Antibody Fv variants against a Brevundimonas DUF6894 protein

The target is a DUF6894 domain-containing protein from Brevundimonas.

Target sequence: MRYFFDTVDPSGARRDGVGVDCPSDNSARRLARKALGEMFSDSPNEGDETYKISVRDNAGATVFAGTLAYRQDLTSF

Starting antibody Fv: VH: QVQLVQSGAEVKKPGSSVKVSCKASGGDFNFVFSHWVRQAPGQGLEWIGRIRPYNDRTNYNQKFKGRATITADKSTSTAYMELSSLRSEDTAVYYCARITEFLFRVLLYWGQGTLVTVSS VL: QIQLTQSPSSLSASVGDRVTITCSASSSISSIYWYQQKPGKAPKAWIYYTDLLASGVPSRFSGSGSGTDYTLTISSLQPEDFATYYCQQYSNGTFTFGGGTKVEIK

Predicted starting complex, target first:
């Protein structure tokens, strides 16, 4: 089934018009969760960051929505 | 829905250069990395490099640094790979490949391949 | 740069056999990706993030591993599974492929 992976990162929001075929809703959720973590780890940004991914099925229903927020605890070093 | 169409086969002499094109349709060409991978006859896959057309950000396999140049034309949604100082061991099928916006560690879409033959 | 070593480089097996392909990294990595390639065709993404099957991949395929050691397993080999399998990793903007494992009919 085709799933659509809409993203938000510090540079903006992007709607997925192409999609990726996944065998199940659960497979699409696991893929999205992994991708969300990797958006943060590969980011060139510094400081506070927010990343979001939302997965829509071919009927437009949301099957996953996740947010990863990084906040620095600033203390004297 | 993403489609990658590559330029035709080429025969080149040692010491010359080749430039292979890859025209993309579907998806967001500007913001998504385009990759180049080659495969010599009977051999494995070898990653050459990638480009993000939006800001011309590139990364290269160290093996090809100094010989490979990857470029993109945003107006035609076309990526290019140029390999200079060709040798017989550069004979291979050259593939372009693309990631998605969120799945950037796997090459999901592949072109049909371009055979480059280097012989005297 | 991280190197991937696939083992074996080729194997012969019969329909119904259990097949295991290994991929070893020169240093620890977070995940592996697998591709299937048939002669004359571009590779197809087969397994994501070590153990997530791509769409259309039969459930007889599985992936596992962590750190430096990863495997692709076919529980009961079928005629359509005769192909070459490649592992791939990503590190710091660069991609590395294993040398491939060719699975042939006995």

Every structure here, and every verdict on whether a mutation helps or hurts binding, is computed rather than measured.

Trial 1 changes heavy-chain arginine 52 to leucine (numbering is sequential along each chain), and the predicted interaction is neither stronger nor weaker than that of the starting design. This CDR-H2 arginine sits near target Arg14, putting two positive charges close together. Leucine removes that pairing but finds no lasting contact of its own. The repulsion probably costs little, as can happen when flexible side chains are surrounded by water. The starting design remains the best design so far.

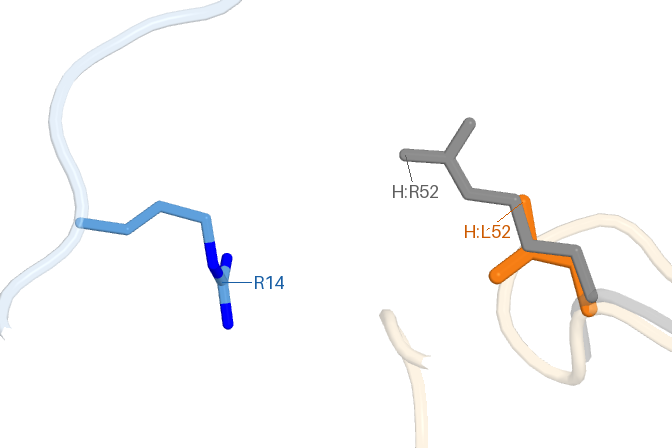
Heavy-chain arginine 52 to leucine beside target Arg14, with the old side chain in gray, the new one in orange and the target in blue. Each close-up shows one of several predicted models, with close polar atoms joined by dashes; the description keeps to bonds found in a majority of the models.

Trial 2 combines heavy-chain glycine 27 to tyrosine with light-chain tyrosine 49 to phenylalanine. Carrying both, the binder is essentially unchanged in modelled binding, and neither is kept. Heavy-chain position 27, in CDR-H1, only grazes target Val18 with either residue. Light-chain Tyr49, in CDR-L2, lies against the target's helical residues Leu31, Lys34 and Glu38 and hydrogen bonds to that glutamate. Phenylalanine gives up the hydrogen bond, keeps the packing and adds target Ala35, which suggests that the ring matters more than its hydroxyl.

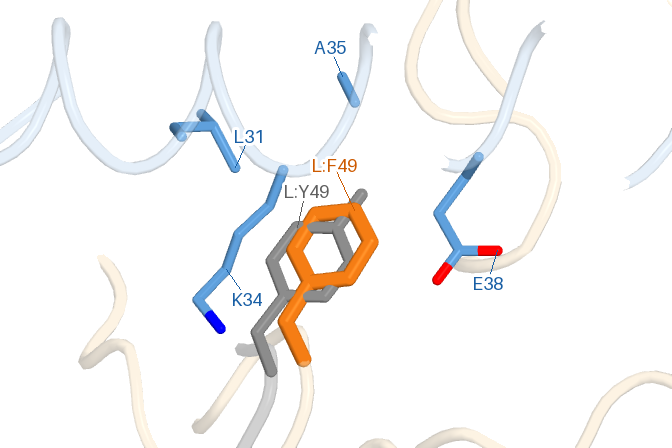
Light-chain tyrosine 49 to phenylalanine, with target Leu31, Lys34, Ala35 and Glu38.

Trial 3 introduces heavy-chain phenylalanine 102 to isoleucine, which is predicted to raise binding. In CDR-H3, the phenylalanine meets a hydrophobic patch formed by target Phe5, Val20, Leu31 and Ala35. Isoleucine keeps target Phe5 and Ala35 and trades the others for Ile53, on a strand. Elsewhere, heavy-chain Arg105 loses its hydrogen bond to target Ser41, while heavy-chain Phe104 reaches target Ala35. My reading is that the smaller, branched side chain fits better between helix and strands and lets its neighbor settle in. This becomes the best design so far.

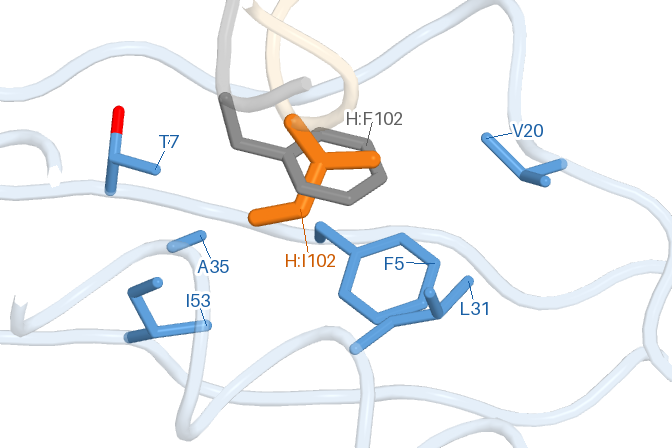
Heavy-chain phenylalanine 102 to isoleucine among target Phe5, Thr7, Val20, Leu31, Ala35 and Ile53.

Trial 4 changes heavy-chain asparagine 55 to tyrosine, and recognition of the target is expected to improve. The asparagine, in CDR-H2, has no consistent partner, whereas tyrosine rests against Pro44 in a target loop. Aromatic rings pair well with proline, a plausible source of the gain. Heavy-chain Arg52 also picks up a hydrogen bond to the backbone of target Asp42, although heavy-chain Arg105 loses its salt bridge to target Glu38. The mutation is carried forward alongside heavy-chain Ile102.

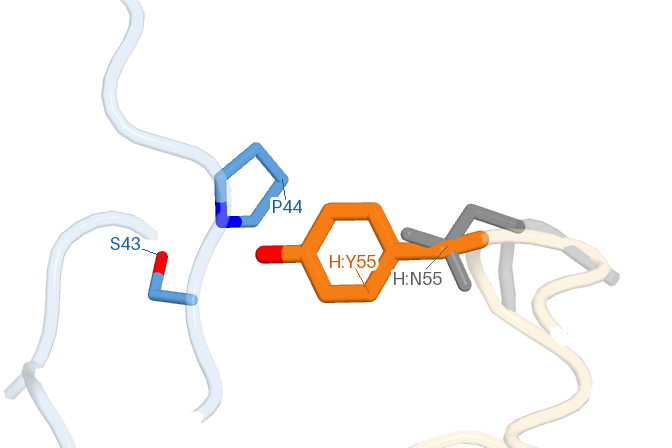
Heavy-chain asparagine 55 to tyrosine near target Ser43 and Pro44, with the old binder laid onto the new pose.

Trial 5 tests light-chain tyrosine 49 to glutamate. Computed target engagement is reduced relative to the best design so far. Glutamate forms a salt bridge with target Lys34, but it also puts a negative charge beside target Glu38, where tyrosine offers a ring and a hydrogen bond. Heavy-chain Ile102 slips off target Ala35 too. The salt bridge and some new light-chain contacts apparently cannot repay the repulsion and lost packing, so tyrosine stays.

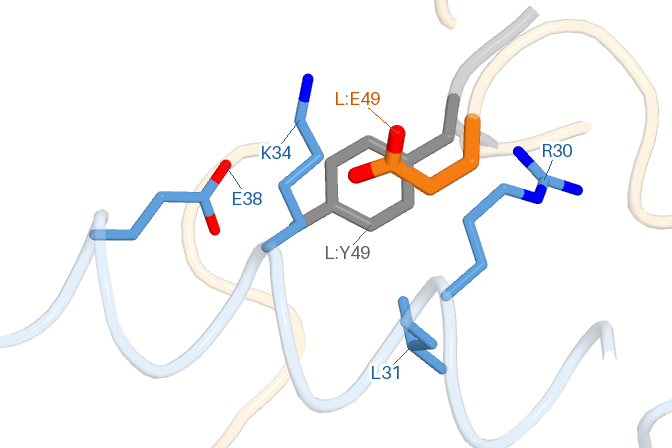
Light-chain tyrosine 49 to glutamate, with target Arg30, Leu31, Lys34 and Glu38.

Trial 6 is heavy-chain arginine 52 to asparagine, and the variant's affinity is estimated to be lower than that of the best design so far. The shorter side chain loses the hydrogen bond to the backbone of target Asp42. The binder shifts, separating heavy-chain Tyr55 from target Pro44 and light-chain Ser55 from target Asp21. Compare trial 1, where this arginine has no such bond and leucine is tolerated: a residue's value seems to depend on the design around it. Arginine is retained.

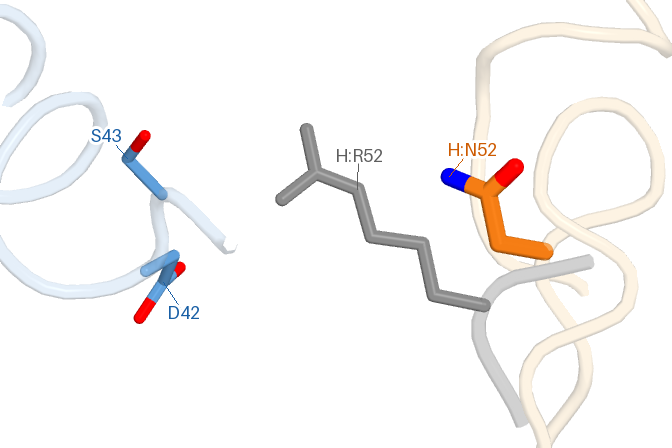
Heavy-chain arginine 52 to asparagine beside target Asp42 and Ser43.

Trial 7, heavy-chain arginine 57 to lysine, makes the modelled interaction neither stronger nor weaker. This CDR-H2 arginine only brushes target Pro44, and lysine makes no persistent contact. With the charge preserved, there is probably little to lose. The mutation is not adopted.

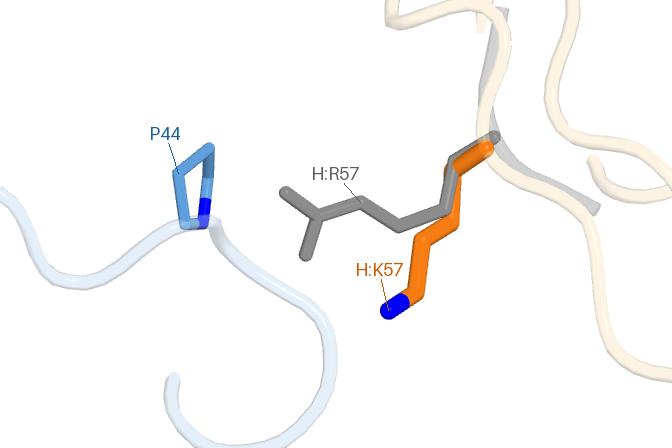
Heavy-chain arginine 57 to lysine near target Pro44.

Trial 8 pairs heavy-chain tyrosine 109 to glutamine with light-chain tyrosine 49 to aspartate. Carrying these, the binder is severely impaired in predicted binding. Heavy-chain position 109, in CDR-H3, has no stable target contact before or after. Light-chain Asp49 forms salt bridges with target Arg30 and Lys34 but abandons the packing and hydrogen bond at target Glu38. As in trial 5, an acid looks like a poor substitute for the ring, though the heavy-chain mutation may share the blame. Both are dropped.

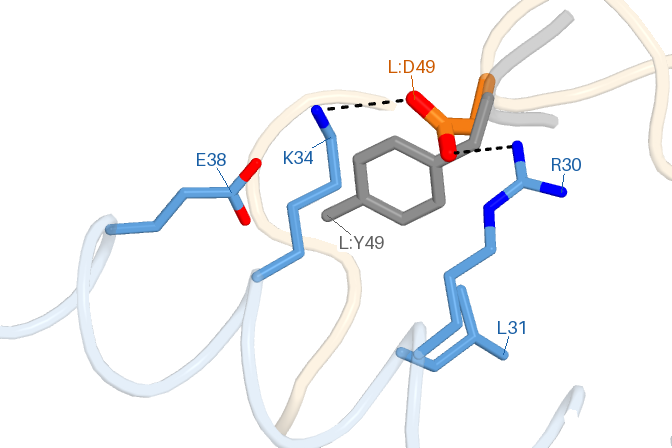
Light-chain tyrosine 49 to aspartate, with target Arg30, Leu31, Lys34 and Glu38.

Trial 9 introduces heavy-chain arginine 50 to threonine, which is predicted to lower binding. The arginine, in CDR-H2, makes only glancing contact with target Asp42, and threonine has no steady partner, so the contacts do not really explain the result. Losing positive charge near an acidic surface is one possibility. Arginine stays.

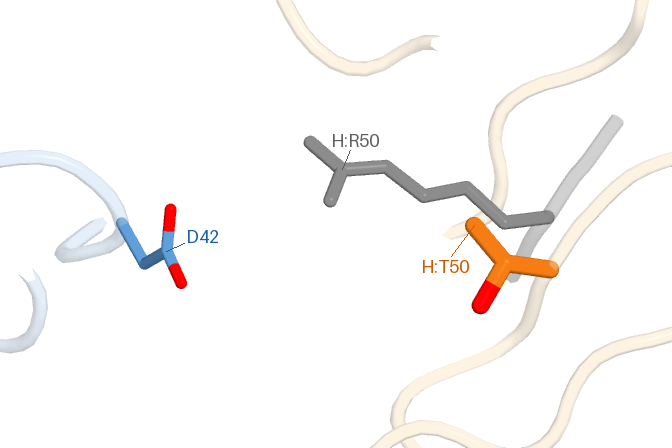
Heavy-chain arginine 50 to threonine near target Asp42.

Trial 10 changes heavy-chain aspartate 28 to asparagine and heavy-chain leucine 103 to tryptophan, and recognition is expected to deteriorate. In CDR-H1, the asparagine exchanges a salt bridge with target Arg14 for a hydrogen bond to target Ser11. In CDR-H3, where leucine only skims target Val20 and Leu31, tryptophan presses against both, plus target Phe5 and Ala35. However, heavy-chain Ile102 and Phe104 both lose target Ala35. The large ring may crowd its neighbors, but its effect cannot be separated from that of the lost salt bridge. Neither mutation is kept.

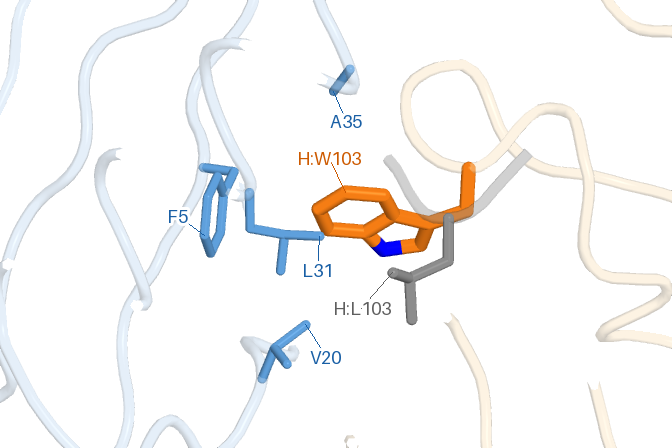
Heavy-chain leucine 103 to tryptophan among target Phe5, Val20, Leu31 and Ala35.

Trial 11 combines heavy-chain aspartate 28 to leucine with heavy-chain arginine 50 to lysine. Computed engagement is comparable to the best design so far, which stays as it is. Leucine lies against target Arg14, perhaps making up for the salt bridge it replaces. Lysine has no regular contact but, unlike the threonine of trial 9, is positive. That fits the idea that charge matters there, without isolating it.

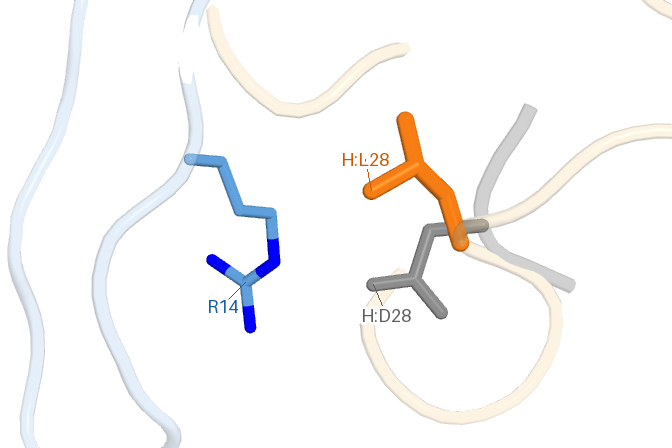
Heavy-chain aspartate 28 to leucine beside target Arg14.

Trial 12 makes heavy-chain phenylalanine 104 to tyrosine together with heavy-chain arginine 105 to tyrosine. Affinity is estimated to be far lower than that of the best design so far. Both CDR-H3 tyrosines touch target Glu38 and Asp42, but the first loses phenylalanine's contact with target Ala35 and the second loses arginine's salt bridge to target Asp42. Heavy-chain Arg50 and Arg57 now pair with that aspartate, without rescuing the design. I suspect that this loop needs a positive charge facing the acids, although either mutation could contribute. Both are discarded.

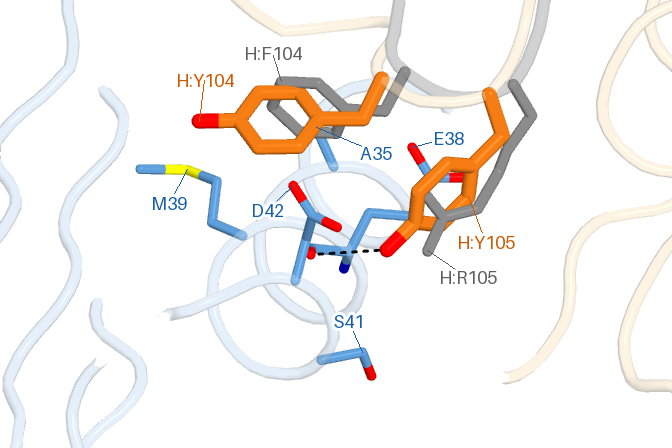
Heavy-chain phenylalanine 104 to tyrosine and arginine 105 to tyrosine, with target Ala35, Glu38, Met39, Ser41 and Asp42.

Trial 13, heavy-chain phenylalanine 31 to tyrosine plus heavy-chain aspartate 56 to glycine, leaves the predicted interaction about as strong as before. In CDR-H1, the phenylalanine leans on target Ser11 and Arg14. Tyrosine keeps the arginine and swaps the serine for target Asp9, to which it hydrogen bonds. Heavy-chain position 56, in CDR-H2, holds no contact either way. The extra hydrogen bond brings no evident gain, possibly because it only replaces bonds to water, and the pair is set aside.

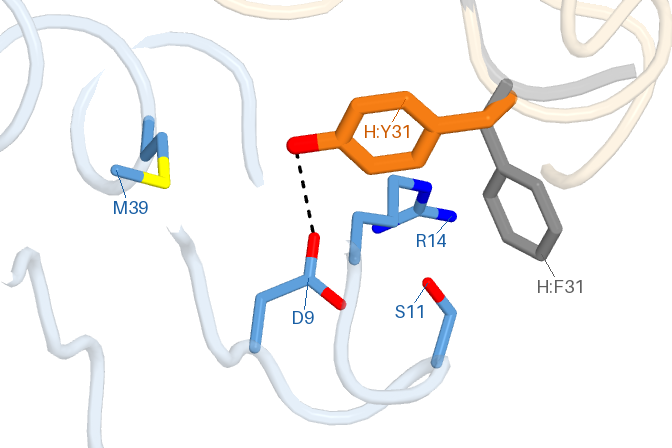
Heavy-chain phenylalanine 31 to tyrosine, with target Asp9, Ser11, Arg14 and Met39.

Trial 14 pairs heavy-chain phenylalanine 31 to tyrosine with heavy-chain phenylalanine 104 to arginine. Carrying both, the binder is improved in modelled binding. Here the tyrosine simply keeps the contacts with target Ser11 and Arg14. The arginine gives up target Ala35, still lies along Glu38 and Met39, and adds a salt bridge to Asp42, while heavy-chain Ile102 gains target Leu31. A long side chain with a positive tip suits this partly greasy, partly acidic helix. Trial 13 hints that arginine is the main contributor, but it is never tested alone. Both mutations enter the best design so far.

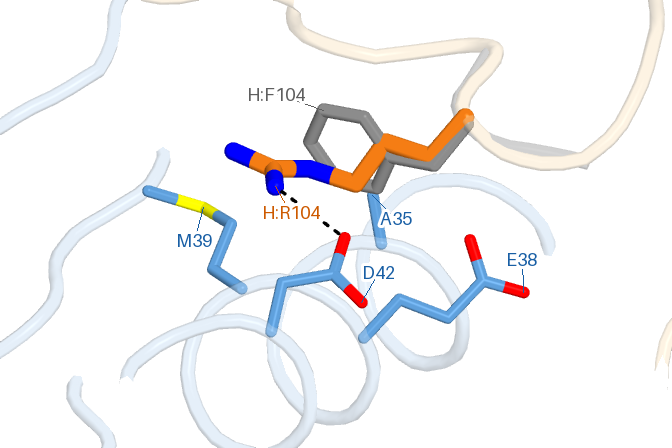
Heavy-chain phenylalanine 104 to arginine, with target Ala35, Glu38, Met39 and Asp42.

Trial 15 introduces heavy-chain arginine 104 to asparagine and light-chain leucine 53 to isoleucine, which together are predicted to lower binding sharply. Asparagine loses target Met39 and the salt bridge to Asp42, and scarcely reaches Glu38. Light-chain position 53, in CDR-L2, remains marginal, moving from target Asp21 toward Pro23 and Ser27. The binder repositions, breaking the links from heavy-chain Asp28 to target Arg14 and from heavy-chain Arg52 to target Asp42. Losing the arginine seems the likelier cause, though the two mutations are not separated. Neither is kept.

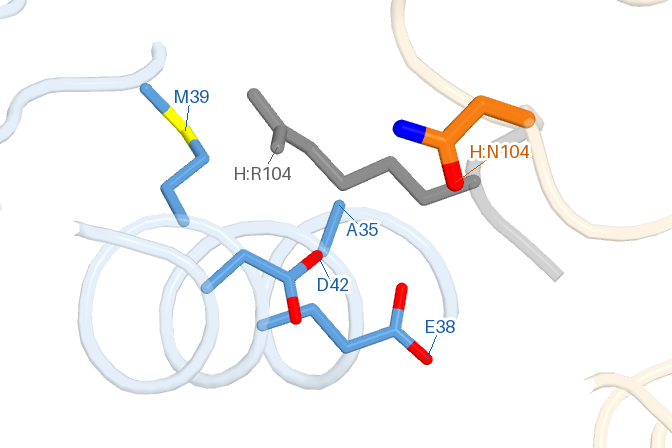
Heavy-chain arginine 104 to asparagine, with target Ala35, Glu38, Met39 and Asp42.

The best design overall is that of trial 14, with heavy-chain Tyr31, Tyr55, Ile102 and Arg104. It is predicted to bind far better than the start, and its interface is modelled with confidence.

Final sequence: VH: QVQLVQSGAEVKKPGSSVKVSCKASGGDFNYVFSHWVRQAPGQGLEWIGRIRPYYDRTNYNQKFKGRATITADKSTSTAYMELSSLRSEDTAVYYCARITEILRRVLLYWGQGTLVTVSS VL: QIQLTQSPSSLSASVGDRVTITCSASSSISSIYWYQQKPGKAPKAWIYYTDLLASGVPSRFSGSGSGTDYTLTISSLQPEDFATYYCQQYSNGTFTFGGGTKVEIK

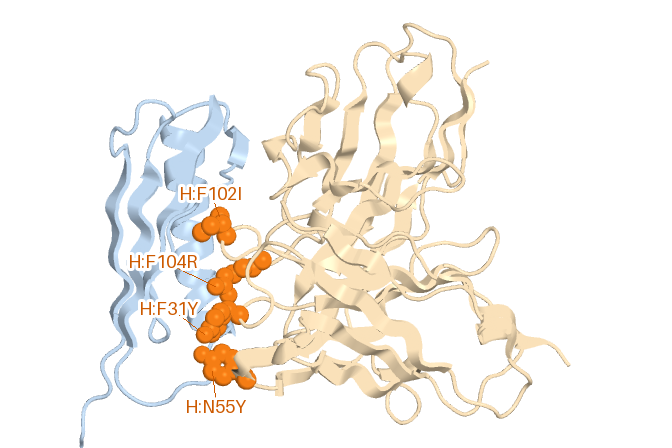
The whole final complex, with the target in pale blue, the binder in pale orange and the side chains that differ from the start as orange spheres.

For this target, the predictions favor a CDR-H3 with a hydrophobic part and a positive part. Medium-sized aliphatic residues, heavy-chain Ile102 and Leu103, cover target Phe5, Val20, Leu31 and Ala35, while heavy-chain Arg104 and Arg105 lie along target Glu38 and pair with Asp42. In CDR-H2, heavy-chain Arg52 and Arg57 reach the backbone of that aspartate, and a positive residue appears preferable at position 50. Tyrosine is favored over asparagine at heavy-chain 55, although its contact with target Pro44 is not a firm feature of the final model.

Around that core, the predictions favor an aromatic ring at light-chain 49, against target Leu31, Lys34 and Glu38. Light-chain Asp51 and Ser55 supply polar contacts to target Arg30 and Asp21, though neither is varied. Heavy-chain Asp28 and a ring at heavy-chain 31 meet target Arg14. The things to avoid, some seen only in paired mutations, are acids at light-chain 49, tryptophan at heavy-chain 103, tyrosines at both heavy-chain 104 and 105, and short neutral residues in place of the heavy-chain arginines at 50, 52 and 104.